Antibody Fv mutations against an HTH cro/C1-type domain-containing protein

Target, an HTH cro/C1-type domain-containing protein: MKNRVKEFRIEYGITQQELADKVSVSSRTIISLEKQKYNPSVLLAYKIASVFNLSIEETFIFDEDDK

Starting Fv, numbered sequentially along VH and along VL: VH: QVQLVQSGAEVKKPGSSVKVSCKASGGGANVNNIGWVRQAPGQGLEWVGSVIGPELRTNYARKFQGRVTITADKSSNIAYMELTSLRFEDTAVYYCARISLSPIRERIGFATGGMDVWGQGTTVTVSS VL: QSALTQPPSASGSPGQSVTISCTGTYNDPDDEIIFSWYQQHAGKVPKLMIFEDSKRPSGVPDRFSGSKSGNTASLTVSGLQAEDEADYYCSSLDDATLRFVFGGGTKLTVL

All structures here are computer models, and all binding effects are predicted from them, not measured.

Trial 1. VH E55Y with VH F110R is predicted to be damaging relative to the starting design, which remains the parent. In CDR-H2, E55 lies against target Y12 and hydrogen-bonds to it, while tyrosine keeps only the packing. In CDR-H3, F110 grazes target K6 and E7, and arginine grazes only the like-charged K6. Either the lost bond or the added charge may be responsible.

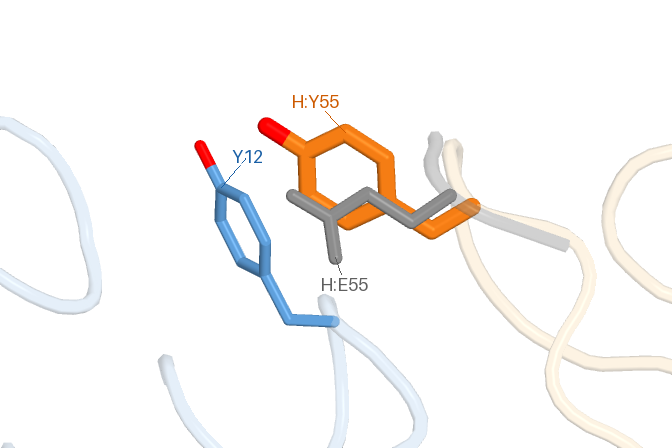
VH E55Y beside target Y12, with the old side chain gray, the new one orange and target residues blue. The close-ups each come from a single predicted structure, whose polar contacts are dashed; only those that persist from model to model count as bonds in the text.

Trial 2. VH E55S and VH I108L together are predicted to be severely damaging. The variant has no reliable docked structure, so its contacts are unknown. Serine may be too short to replace E55 against target Y12, and leucine reshapes a CDR-H3 side chain that rests on target K2, R4 and I61.

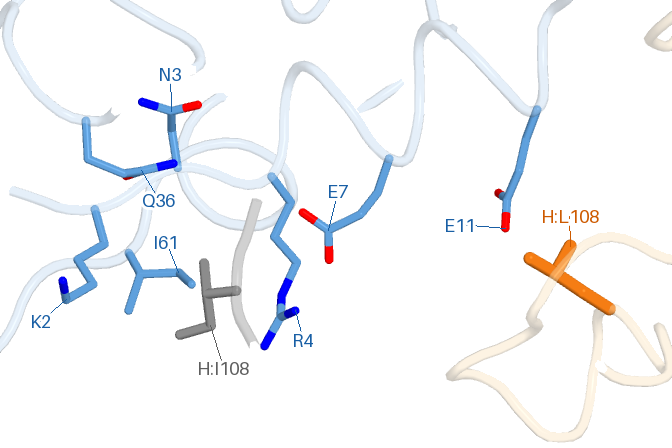
VH I108L overlaid on the parent's pose, near target K2, R4 and I61.

Trial 3. For VL D30V with VL L93I, the prediction is heavy damage, and the binding mode becomes uncertain. D30 in CDR-L1 forms a salt bridge with target K37 that uncharged valine cannot make. L93 in CDR-L3 only brushes target I10, so the lost charge is the more obvious suspect.

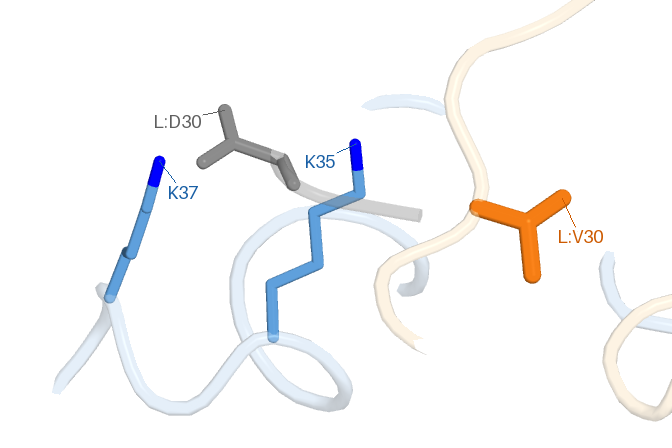
VL D30V overlaid on the parent's pose, near target K35 and K37.

Trial 4. Combining VH G53Y and VH N59T is predicted to be very damaging, with no dependable placement of the Fv. Both CDR-H2 residues make faint contacts in the parent, G53 with target E11 and Y12, and N59 with target G13 and T15. A ring in place of glycine could crowd the end of the target helix.

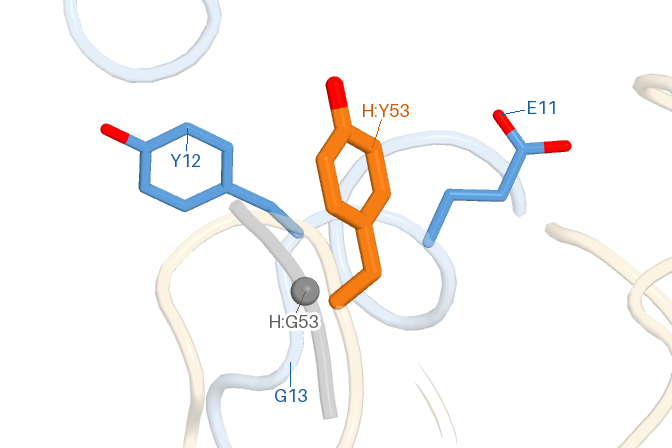
VH G53Y overlaid on the parent's pose, near target E11, Y12 and G13.

Trial 5. VH G109A plus VL L98F is predicted to be strongly damaging and leaves the docking unresolved. G109 in CDR-H3 makes a backbone hydrogen bond to target E7. L98 in CDR-L3 nestles against target I10, G13 and I14, where a helix turns into a loop and a rigid phenyl ring may fit poorly.

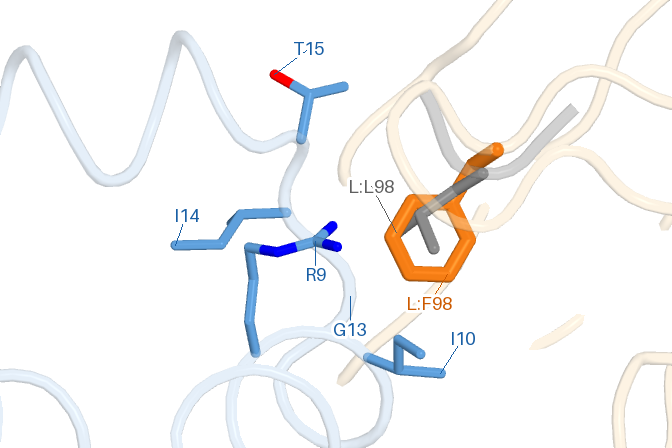
VL L98F with target R9, I10, G13, I14 and T15.

Trial 6. VH F110Y and VL L93M are predicted to be advantageous, and the pair becomes the new parent. Y110 skims target K6 and E7 much as phenylalanine does. M93 turns a marginal contact with target I10 into real packing, plausibly because its flexible, unbranched chain reaches farther. That is the visible gain, though neither mutation is tested alone.

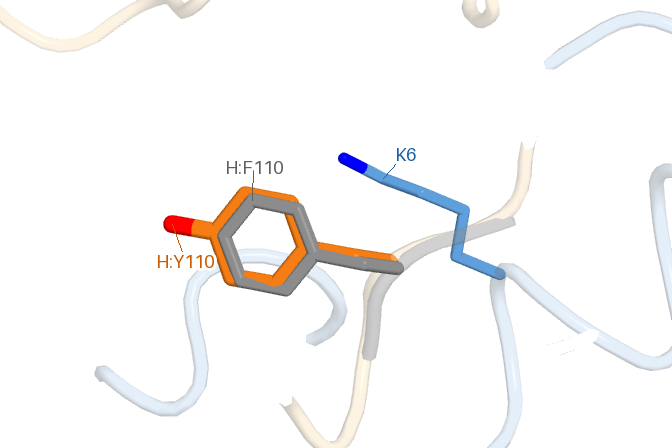
VH F110Y beside target K6.

Trial 7. VH I108L with VH G109Q is predicted to be tolerated, with essentially no change, and the parent is kept. L108 retains target K2 but loses R4 and I61. Q109 gives up the backbone bond to target E7, and VH A111 also leaves E7. These contacts appear dispensable, which points toward VH E55S in trial 2 and VL L98F in trial 5 as the likelier culprits.

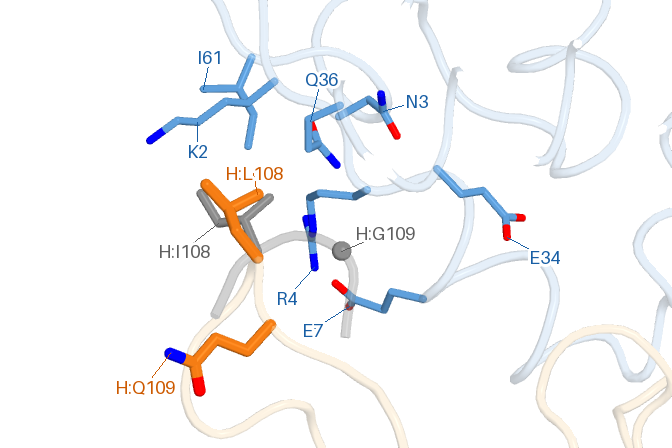
VH I108L and G109Q near target K2, R4, E7 and I61.

Trial 8. Pairing VH R57I with the reversion VL M93L is predicted to be damaging. In CDR-H2, I57 preserves arginine's packing against target G13 and I14 and removes a positive charge near target K22. However, L93 no longer holds target I10, and VH A111 loses target E7. VH R105 gains a salt bridge to E7 but approaches the like-charged target R4. The result is consistent with M93 helping this parent.

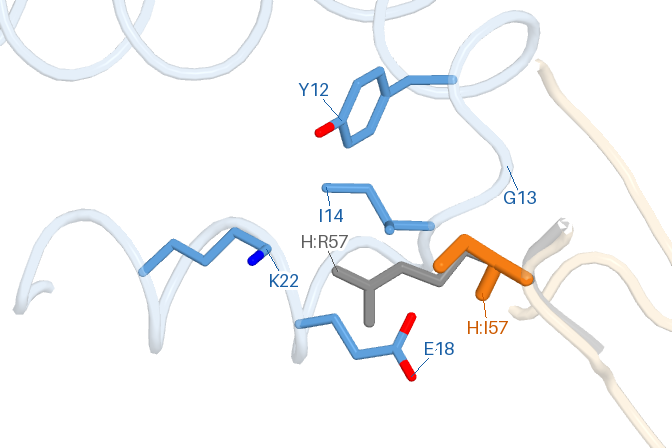
VH R57I with target Y12, G13, I14, E18 and K22.

Trial 9. VH N59D and VH G109D prove highly damaging in the prediction. Neither aspartate finds a stable partner, the backbone bond from position 109 to target E7 disappears, and the Fv shifts. VH R57 leaves target G13 to pair with target E18, while VH E55 pairs with target K22. Since Q109 is tolerated without that backbone bond, the added negative charges are a more plausible cause.

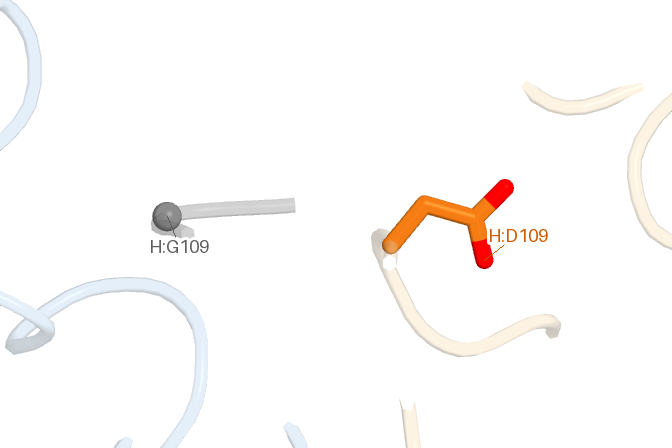
VH G109D, with the parent overlaid on the new pose and no target residue close enough to draw.

Trial 10. VL D30E together with VL L98R is predicted to be severely damaging, and no trustworthy complex emerges. D30 only lightly contacts target K35 and K37 in this parent, and glutamate conserves its charge. The more drastic change puts arginine against the nonpolar patch of target I10, G13 and I14, where a charge is probably hard to accommodate.

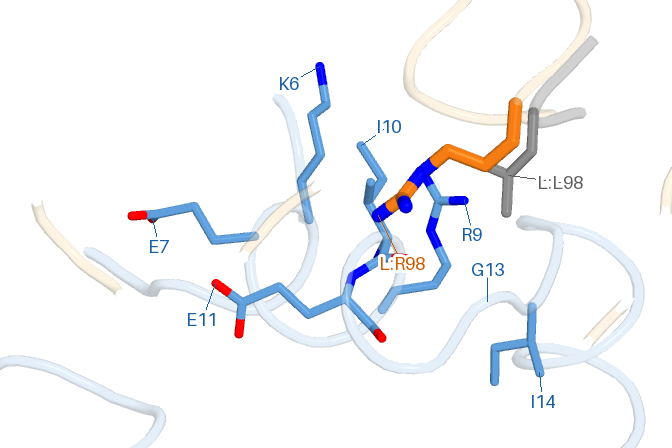
VL L98R overlaid on the parent's pose, near target R9, I10, G13 and I14.

Trial 11. With VH P54Q and VL L98I, the predicted effect is very damaging and the pose is uncertain. Glutamine replaces a rigid CDR-H2 proline that sits against target Y12, which may loosen the loop. Isoleucine keeps position 98 hydrophobic but branches nearer the backbone, possibly spoiling the fit to target I10, G13 and I14.

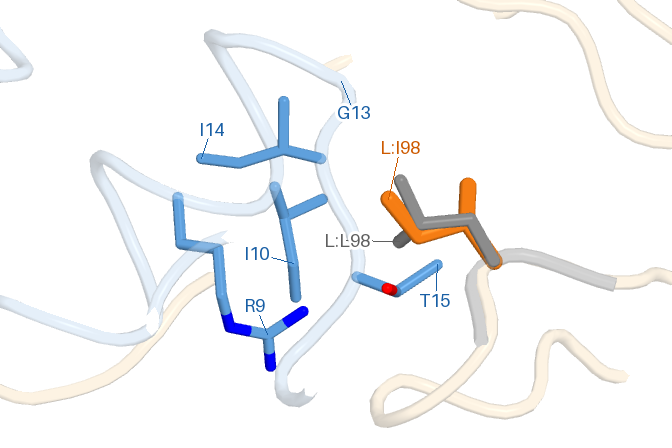
VL L98I with target R9, I10, G13, I14 and T15.

Trial 12. VH Y110S plus VL L98Y is predicted to be strongly damaging, again without a credible binding mode. Serine removes a ring lying just beside target K6 and E7, and tyrosine brings bulk to the patch around target G13. Every replacement of L98 so far fares badly, suggesting that leucine's shape matters, although each comes with a second mutation.

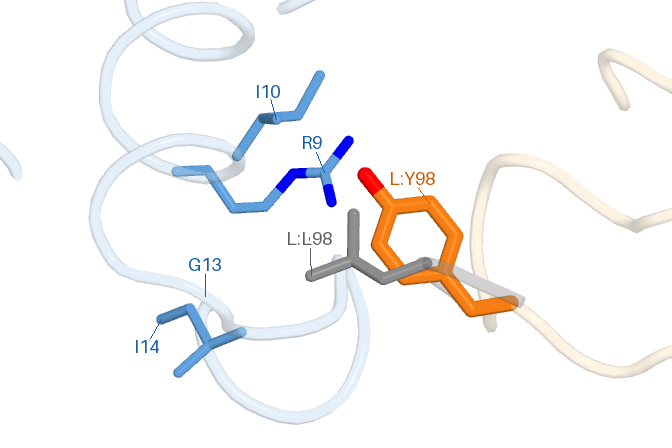
VL L98Y with target R9, I10, G13 and I14.

Trial 13. VH R57Y and VH P103I are predicted to be advantageous, and both are carried forward. Y57 keeps target G13 and I14, adds Y12, and replaces the like-charge encounter with target K22 by a hydrogen bond. In CDR-H3, I103 extends proline's contact with target E7 to F8 and E11. VH I104 gains a backbone bond to target R4, and VH Y110 settles against target E7 and I10. These gains apparently outweigh the lost contacts of VH A111 with target E7, VL M93 with target I10 and VL D31 with target K35.

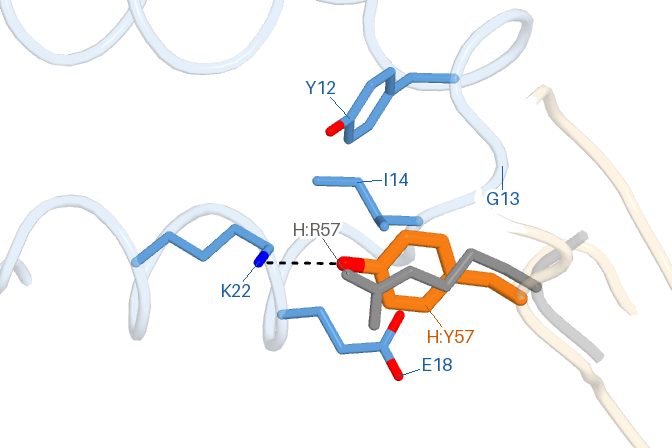
VH R57Y with target Y12, G13, I14, E18 and K22.

Trial 14. Introducing VH N59D and VL D30G is predicted to be highly damaging, and the Fv cannot be placed reliably. D30 now forms salt bridges with both target K35 and K37, neither of which glycine can supply. D59, beside target G13 and T15, also appears in trial 9, so either mutation could contribute.

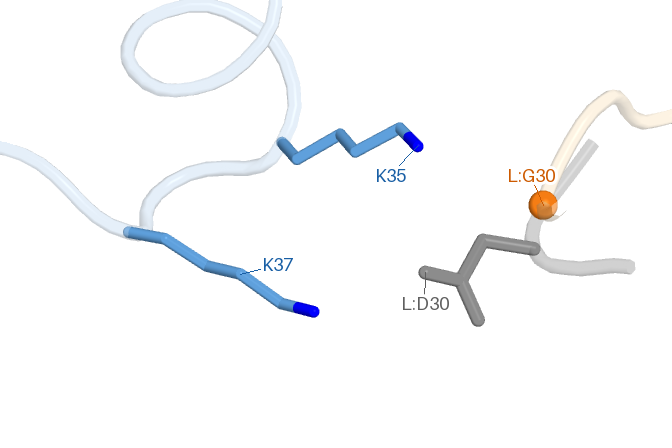
VL D30G overlaid on the parent's pose, near target K35 and K37.

Trial 15. VH I52T with VL T97D is predicted to be severely damaging. In CDR-H2, T52 stays against target G13 and adds a hydrogen bond to its backbone. In CDR-L3, D97 merely grazes target T15, as threonine does. VH E55 and Y57 leave target Y12, and Y57 trades its bond to target K22 for packing against target E18. Salt bridges form from E55 to K22 and from VH R105 to target E11. These contacts do not explain so large a loss.

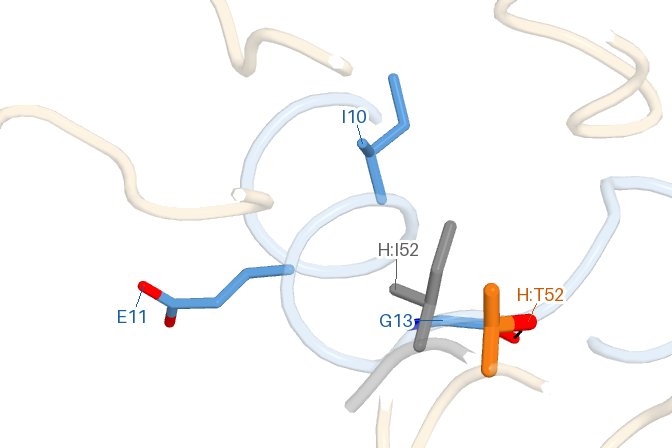
VH I52T with target I10, E11 and G13.

Trial 16. The prediction for VH I52H with VH G113R is advantageous, and both are kept. H52 exchanges isoleucine's packing for a hydrogen bond to the backbone of target G13, and VH G53 adds a backbone-to-backbone bond to the same residue. R113 in CDR-H3 just reaches target I10, where glycine has no lasting contact. VH E55 and Y57 move from target Y12 toward K22 and E18 as in trial 15, so that rearrangement alone cannot account for the gain. The double grip on G13 may be the difference.

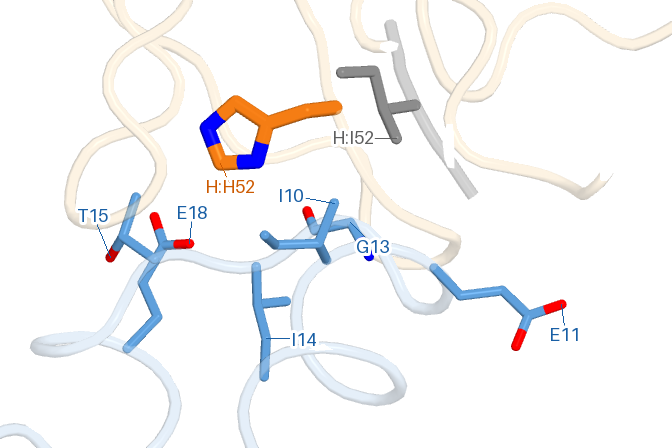
VH I52H with target I10, E11, G13, I14, T15 and E18.

The best design comes from trial 16. It carries VH I52H, R57Y, P103I, F110Y and G113R with VL L93M, has a confidently modelled interface, and is predicted to bind far better than the starting Fv.

Final Fv: VH: QVQLVQSGAEVKKPGSSVKVSCKASGGGANVNNIGWVRQAPGQGLEWVGSVHGPELYTNYARKFQGRVTITADKSSNIAYMELTSLRFEDTAVYYCARISLSIIRERIGYATRGMDVWGQGTTVTVSS VL: QSALTQPPSASGSPGQSVTISCTGTYNDPDDEIIFSWYQQHAGKVPKLMIFEDSKRPSGVPDRFSGSKSGNTASLTVSGLQAEDEADYYCSSMDDATLRFVFGGGTKLTVL

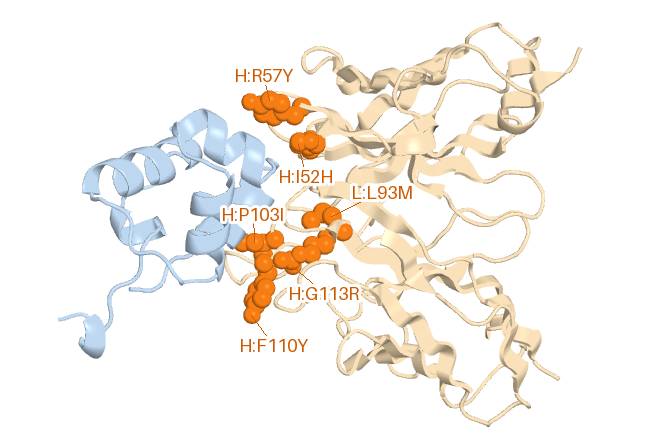
The final complex, with the target pale blue, the Fv pale orange and side chains that differ from the start as orange spheres.

The predictions favor a binder centered on target I10 and the G13–T15 loop. They keep leucine at VL 98 against that loop and hydrophobic VH L101 on target I10. VH H52 and G53 hydrogen-bond to the backbone of target G13, with VH P54 against target Y12 and an aromatic VH Y57 across target I14 and E18. VL A96 adds packing and a backbone bond at target Q16.

Around this center, the models favor acidic side chains facing the target's lysines: VH E55 with K22, and VL D28, D30 and D95 with K35, K37 and K6, respectively. D95 also contacts target I10 and R9. VH I103, Y110 and R113 and VL M93 arrive in improving pairs but are not among the main final contacts, while VH 108 and 109 allow some variation.

The predictions disfavor replacing VL L98, VL D30 or VH E55, putting bulk at VH 53, removing the ring at VH 54 or 110, and adding aspartates that have no positive partner. Because every trial changes two residues, these single-position preferences remain inferences.